# Tuning a nanobody against a Stenotrophomonas carrier domain

The starting design is a 117-residue nanobody that rests all three CDR loops on a mostly helical face of a carrier domain-containing protein from Stenotrophomonas. Every structure and binding effect here is computed, so any of them could be mistaken.

The target: MRPRNVPPVAPSRRMNRPSHMNADILSNTLDSLKPIICDQTGLRPDEVHPHMRLREDLCIDSLALHAILIEVEDQWNVMPGAEQIDAAQTMADFAAAIAALRGGS

The starting nanobody: QVQLAESGGGLVQPGGSLRLSCSASGGTSDILKMGWYRQAPGKQRELVASILLVGRARTNYADSVKGRFTISRDNVEKRVYLEMNNLKPEDTAVYYCNARGLYTQYWGQGTQVTVSS

Here is the predicted structure of the unmutated complex.
């Protein structure tokens, strides 16, 4: 005879779904960011990779970054905060910040 | 304070053409993107066309106007133009100039476009 006295699982501890869900959104975000970055930098798609640093490798200055953010907002209706933007060194970091906003809405 | 000045609206027959112009003045240094929205009576305001003012001139068009409308820019004057060709009665609306920065947005007063025989 099994007791039915199982406490409910707290939803907040299970809100961070497995990385598979974030990886799908992250991959889609990276794919969509590439053409936006190419338009602002003049780079070809084969010259843009997730590990590249926004400023040092992709040569994205503050004005170009702001233009990219406007396009991100137009596409997904999300806007990373200034601290998230400042913390993002690479294209992958930037995409991860955007993907997190897309997934947590 | 940014002010937007629109011109070029009016009455035109179906198949006709109009050219809208919008200039931004005042503290315009934060403006990154300009374009037009339109609103017909009883409908929600919708994007018609937009263009980035920095970097490459990346444009965006509503599907209903692709191939008929062309947006262009003058970055020095902070001015944009909308060439509207092959106008249809469903293009009848008030057209609003829009200007956006990262955290700012500005609207013009609107200009009426009426496509009617």
């Amino acid at each position: 005879m099994r007791p039915r006295n199982v406490p409910p699982v707290a939803p907040s501890r299970r809100m961070n779904r497995p990385s598979h869900m974030n990886a799908d959104i992250l991959s889609n975000t990276l794919d969509s960011l590439k053409p936006i970055i190419c338009d602002q930098t003049g780079l070809r798609p084969d010259e843009v990779h997730p590990h590249m640093r926004l400023r040092e490798d992709l040569c994205i200055d503050s004005l170009a970054l702001h233009a990219i953010l406007i396009e991100v907002e137009d596409q997904w209706n999300v806007m990373p905060g200034a601290e998230q933007i400042d913390a993002a060194q690479t294209m992958a970091d930037f995409a991860a910040a955007i993907a997190a906003l897309r997934g947590g809405s | 304070q940014v002010q937007l000045a629109e011109s070029g609206g009016g009455l035109v027959q179906p198949g006709g053409s109009l050219r809208l112009s919008c200039s931004a003045s005042g503290g315009t240094s934060d403006i990154l993107k300009m374009g037009w929205y339109r609103q017909a009576p009883g409908k929600q305001r919708e994007l018609v066309a937009s263009i980035l003012l920095v970097g490459r001139a990346r444009t965006n068009y509503a599907d209903s106007v692709k191939g008929r409308f062309t947006i262009s820019r003058d970055n020095v004057e902070k001015r944009v133009y909308l060439e509207m060709n092959n106008l249809k009665p469903e293009d009848t609306a008030v057209y609003y100039c829009n200007a956006r920065g990262l955290y700012t947005q500005y609207w013009g007063q609107g200009t009426q476009v009426t496509v009617s025989s």

Numbering runs sequentially along each chain, not by an antibody scheme. The nanobody's K33, R58 and R100 form salt bridges with an acidic stretch made of the target's D39, E71, E73 and D74. Its L32, V54 and L102 lie against the target's L63, H66, A67, L69, I70 and M79.

All mutations are in the nanobody, and each mutant is compared with the parent, the best design so far.

## 1. G55Q+R100H+Y103R

G55 in CDR2 grazes the target's Q40. In CDR3, R100 pairs with the target's E73 and D74, and Y103 brushes M79 and P80. Does this trio tend to improve or spoil binding?

It spoils predicted binding badly, and no reliable pose emerges. Mostly neutral histidine is probably a poor substitute for arginine beside two acids, but the blame can't be divided among three mutations.

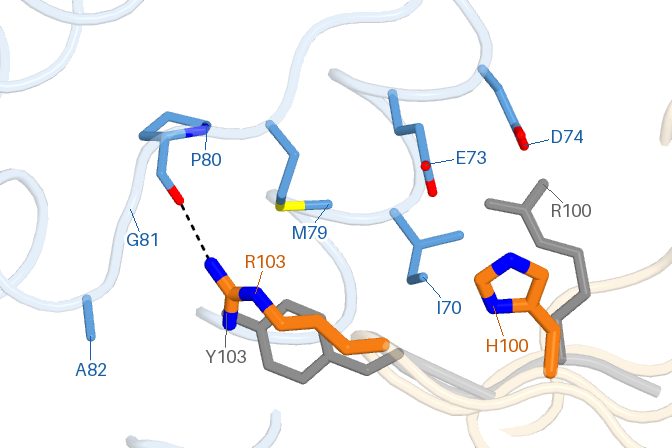
R100H and Y103R near the target's E73, D74 and M79, with old side chains gray, new ones orange and target residues blue. Here and below, any dashes link polar atoms that lie close in one sampled model; the text counts only contacts that most of the models share.

## 2. L32M

L32 in CDR1 sits against the target's H66 and I70. Is L32M predicted to strengthen or weaken binding?

It is predicted to weaken it, and the mutant's placement is uncertain. Methionine is also hydrophobic, but its longer, floppier chain may fit less snugly than branched leucine.

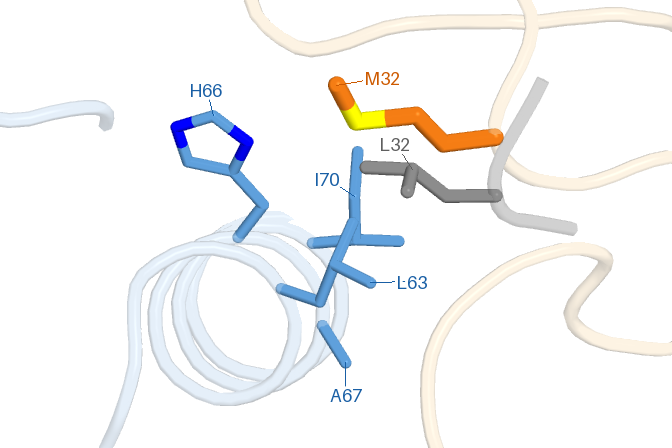
L32M beside the target's L63, H66, A67 and I70.

## 3. L52M+R100K+Y103H

L52 in CDR2 leans on the target's E71, R100 bridges to E73 and D74, and Y103 skims M79 and P80. Does this combination improve binding?

Yes, by prediction, and it becomes the parent. M52 reaches the target's A67 as well as E71, K100 keeps the D74 salt bridge alone, and H103 makes no lasting contact. The extra packing may help, though no mutation is tested separately here.

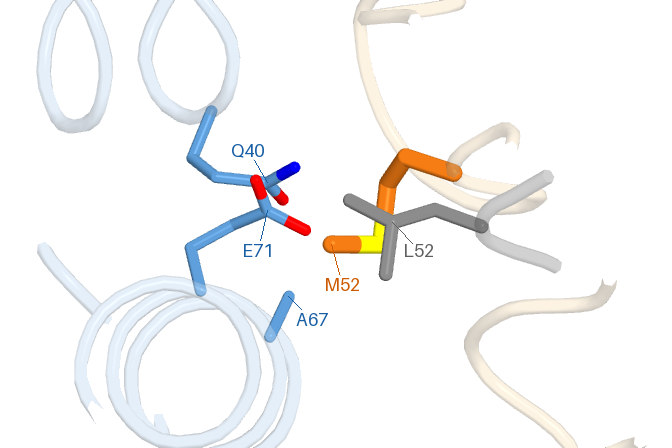
L52M with the target's Q40, A67 and E71.

## 4. G55A

G55 lies at the very edge of contact with the target's D39 and Q40. What's the verdict on G55A?

Strongly detrimental in the model, with no dependable pose. One added methyl group is enough, perhaps because this loop needs a backbone shape that glycine adopts easily and alanine does not.

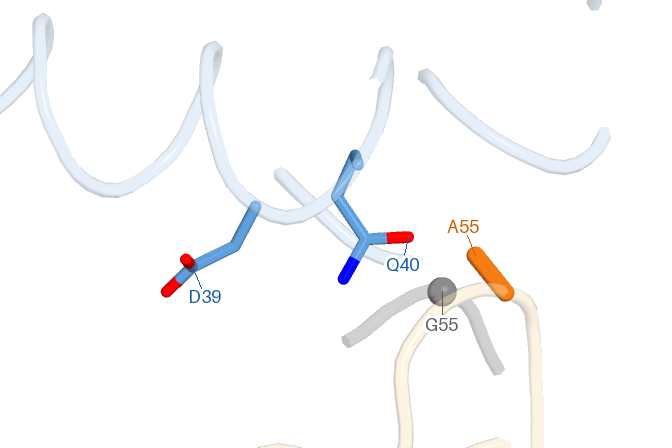
G55A next to the target's D39 and Q40.

## 5. R56Y

R56 in CDR2 engages the target's D39 through packing, a salt bridge and a backbone-to-backbone hydrogen bond. Is R56Y likely to help or hurt?

It helps predicted binding and is carried forward. Y56 keeps the packing and the backbone bond while giving up the salt bridge. That charge may have been redundant, since the nanobody's R58 also pairs with D39, but the contacts don't show why tyrosine does better.

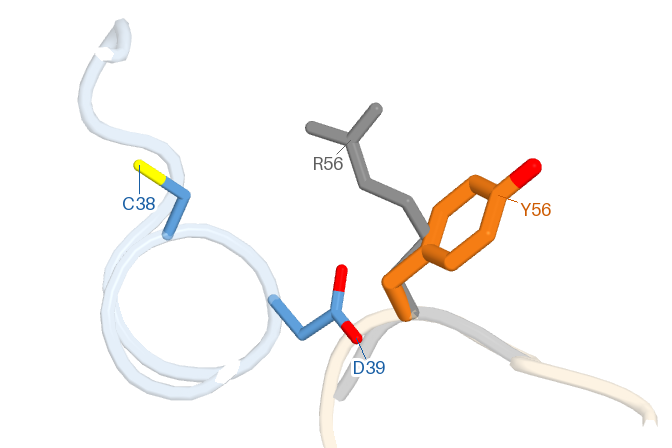
R56Y alongside the target's C38 and D39.

## 6. K33Y

K33 in CDR1 lies on the target's I70 and forms salt bridges with E71 and D74. Should K33Y strengthen or weaken binding?

It is predicted to weaken it greatly, leaving no convincing pose. Tyrosine likely fails by putting a bulky, uncharged ring where one amino group served two carboxylates.

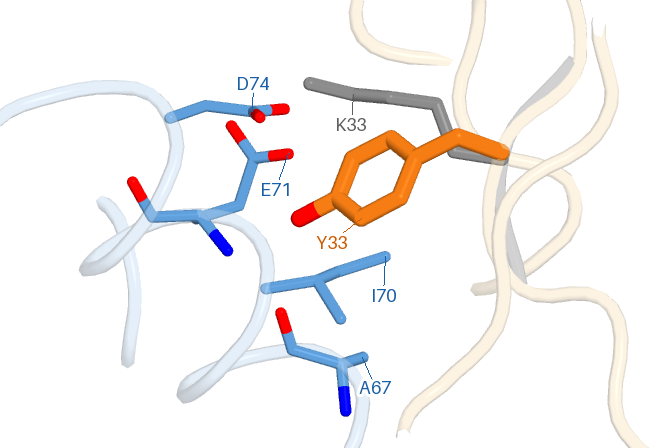
K33Y overlaid on the parent's pose, with the target's A67, I70, E71 and D74.

## 7. K33Y+Y56H+R58K

K33 holds the target's I70, E71 and D74. Y56 and R58 both press on D39, adding a backbone hydrogen bond and a salt bridge respectively. Does changing all three improve binding?

No, predicted binding is far worse, and the complex can't be placed with confidence. K33Y does this by itself, so we learn little about the other two mutations.

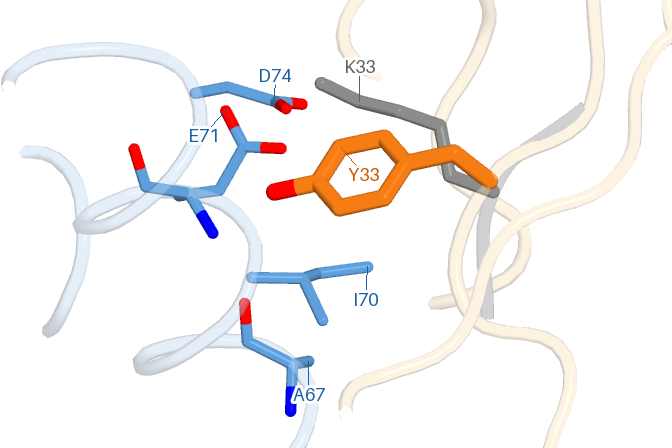
K33Y from the triple mutant, overlaid on the parent's pose near the target's I70, E71 and D74.

## 8. K100T

K100 forms a salt bridge with the target's D74. How does K100T fare?

It is computed to be highly detrimental. Short, neutral T100 only grazes the target's I70. Elsewhere, the nanobody's K33 loses E71, V54 loses L63 and L102 loses L69, although R58 picks up a salt bridge to E71. The charge at position 100 seems to steady much of the interface.

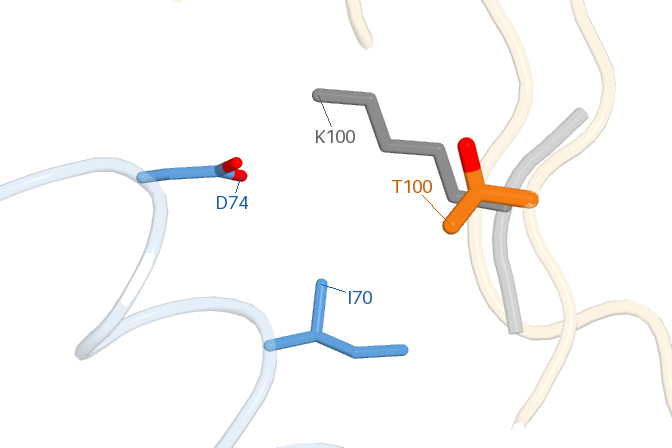
K100T with the target's I70 and D74.

## 9. G55L

The parent's G55 still only skims the target's D39 and Q40. Does G55L tend to improve or spoil binding?

It spoils it severely in the prediction, with no settled pose. Like alanine, leucine may strain the loop, and it has no side-chain hydrogen bonds to offer these polar neighbors.

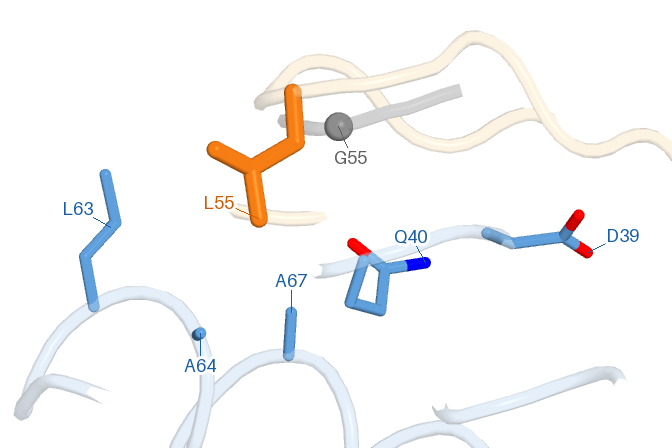
G55L among the target's D39, Q40, L63, A64 and A67.

## 10. G101E

G101 in CDR3 makes only glancing contact with the target's I70. Is G101E expected to strengthen or weaken binding?

It is expected to strengthen it, and joins the parent. E101 is just as marginal a contact, while the nanobody's V54 now packs against the target's A67. The contacts offer no direct explanation, though replacing glycine might stiffen CDR3 usefully.

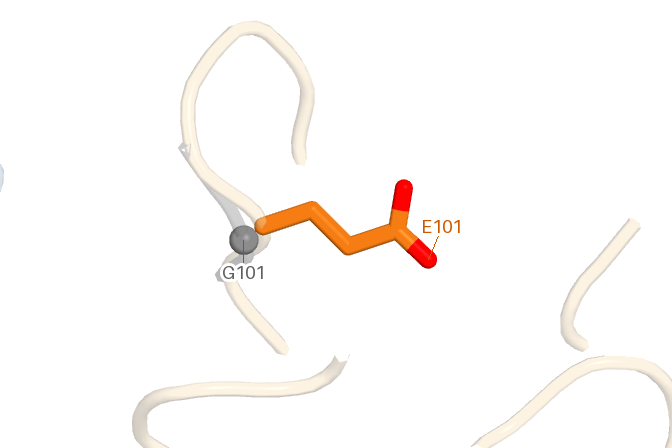
G101E, with no target residue close enough to be drawn.

## 11. L32M

In the current parent, L32 touches the target's H66, A67 and I70. Does L32M improve binding in this setting?

No, it makes predicted binding much worse. M32 keeps all three neighbors and adds the target's L63, so lost contacts aren't the cause. Both tests suggest that leucine's shape matters more than extra reach.

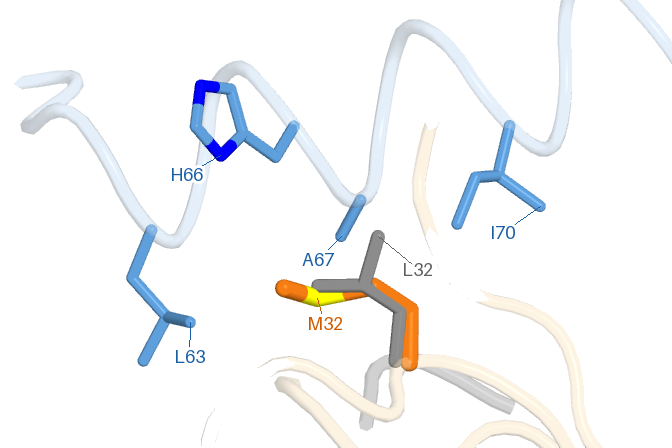
L32M against the target's L63, H66, A67 and I70.

## 12. L102Y

L102 in CDR3 nestles against the target's H66, L69 and M79. What's the call on L102Y?

Neutral, according to the model, so leucine stays. Y102 meets the same three residues, and the nanobody's L32 gains contact with the target's L63. This largely nonpolar patch appears to accept a ring without rewarding it.

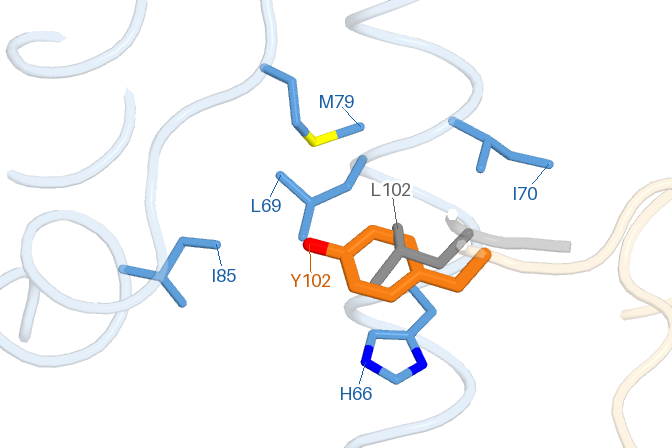
L102Y with the target's H66, L69, I70, M79 and I85.

## 13. K33W

K33 still spans the target's I70, E71 and D74. Would K33W help binding or harm it?

The prediction is serious harm, and no trustworthy pose is found. Tryptophan probably repeats tyrosine's problem, with more bulk and no charge for the two acids.

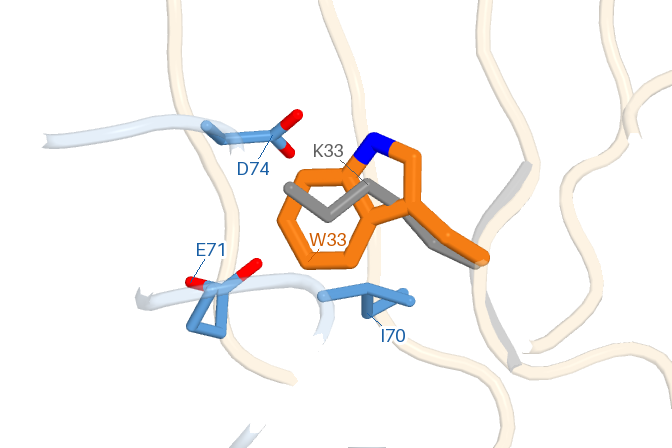
K33W overlaid on the parent's pose beside the target's I70, E71 and D74.

## 14. R58P

R58 in CDR2 rests on the target's D39 and pairs with its charge. Is R58P predicted to make binding stronger or weaker?

Weaker, in the model. P58 still touches D39, but the last salt bridge to that residue is gone. The nanobody's Y56 spreads onto the target's Q40, T41 and G42, while V54 leaves A67. Either the missing charge or proline's rigid backbone could be responsible.

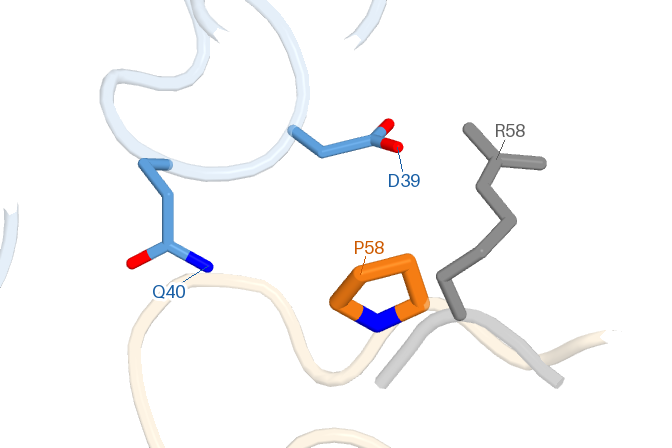
R58P near the target's D39 and Q40.

## 15. K33H

K33 packs against the target's I70 while bridging E71 and D74. Does K33H improve binding?

No, predicted binding falls sharply. H33 keeps I70 and hydrogen-bonds to D74, but the pose shifts. The nanobody's L47 and S50 now meet D74 and L32 reaches L63, while V54 loses L63 and A67 and K100 loses its salt bridge. A hydrogen bond apparently can't replace lysine's charge and reach.

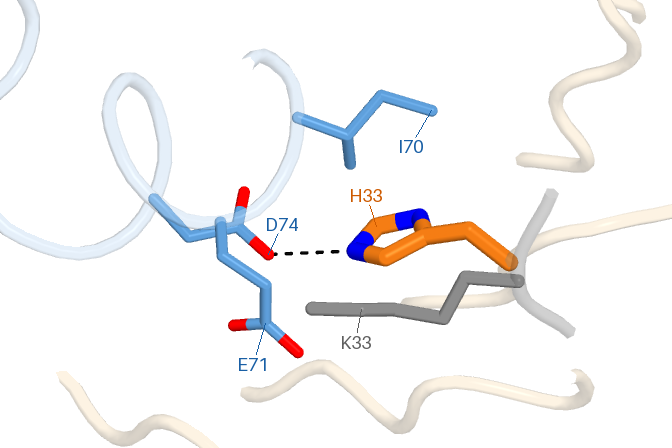
K33H with the target's I70, E71 and D74.

## 16. G55N

G55 remains only just in touch with the target's D39 and Q40. What's the verdict on G55N?

Beneficial, by prediction, and it becomes the parent. N55 packs against the target's Q40 and hydrogen-bonds to both its side chain and its backbone, while the nanobody's M52 gains I70. Asparagine adopts glycine-like backbone angles more readily than alanine or leucine, so it may preserve the loop while adding polar contacts.

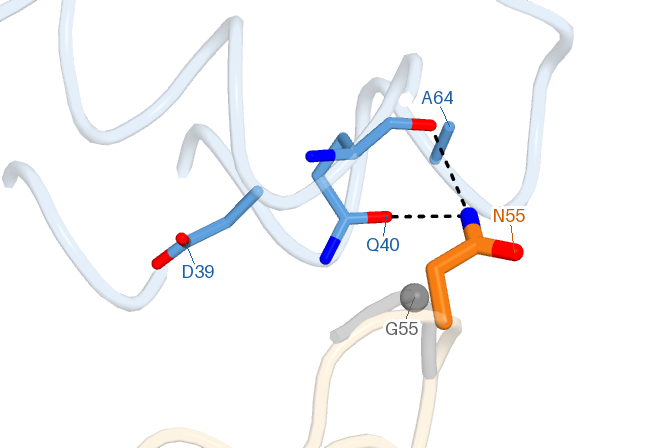
G55N beside the target's D39, Q40 and A64.

## 17. L32H+N55T+Y56G

L32 covers the target's H66 and I70, N55 hydrogen-bonds to Q40, and Y56 holds D39 by packing and a backbone bond. Does this set tend to improve or spoil binding?

It heavily spoils predicted binding, and no clear pose remains. Polar histidine on a hydrophobic patch, beta-branched threonine in the loop and the loss of the tyrosine ring could each contribute.

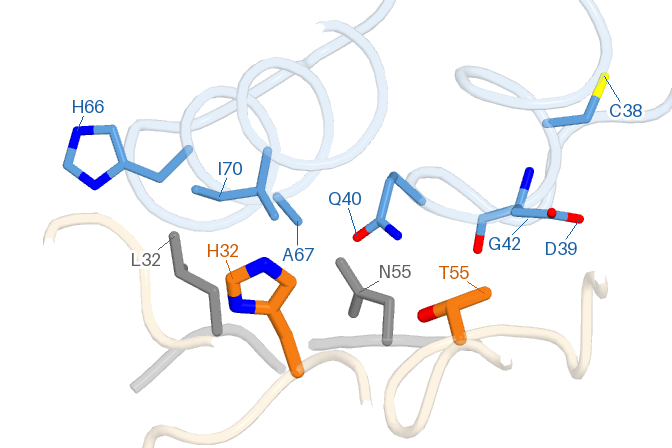
N55T and L32H with the target's D39, Q40, H66 and I70.

## 18. K100R

K100 pairs with the target's D74. Is K100R predicted to strengthen or weaken binding?

Neither: predicted binding stays about the same, and lysine is kept. R100 bridges to both E73 and D74 and lies on I70, yet gains nothing overall. A long, positive side chain that reaches D74 seems to be enough.

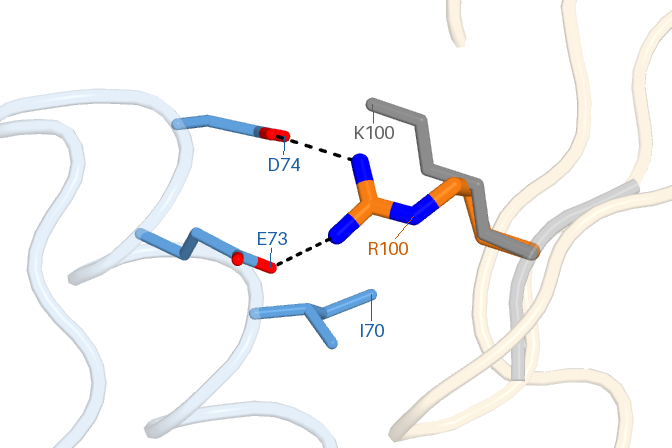
K100R with the target's I70, E73 and D74.

## What this target wants

The best design is mutant 16, which carries L52M+G55N+R56Y+R100K+G101E+Y103H. It is predicted to bind far better than the starting nanobody, with a confidently modelled interface.

Its sequence: QVQLAESGGGLVQPGGSLRLSCSASGGTSDILKMGWYRQAPGKQRELVASIMLVNYARTNYADSVKGRFTISRDNVEKRVYLEMNNLKPEDTAVYYCNAKELHTQYWGQGTQVTVSS

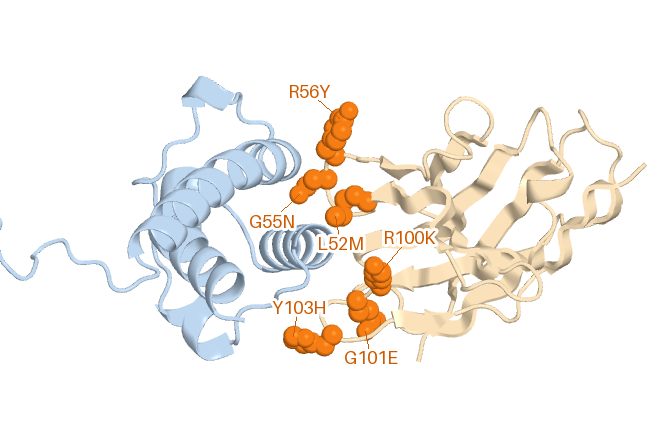
The final complex, with the target pale blue, the nanobody pale orange and side chains that differ from the start as orange spheres.

The predictions favor long, positive side chains facing the target's acids: lysine at nanobody position 33 for E71 and D74, lysine or arginine at 100 for D74, and arginine at 58 for D39.

Beside these, they favor hydrophobic packing. That means leucine at 32 on the target's H66 and I70, and leucine or tyrosine at 102 on H66, L69 and M79. M52 and V54 cover the surface around the target's A67, though M52 is never tested alone and V54 is never varied.

At the target's D39 and Q40, the model prefers asparagine at 55, with glycine the runner-up, and tyrosine at 56. It also favors glutamate at 101, for reasons the contacts leave open.

The predictions argue against aromatic rings at 33, threonine at 100, proline at 58, methionine at 32, and alanine or leucine at 55. Extra contacts alone are a poor guide, since both M32 and R100 touch more of the target without improving predicted binding.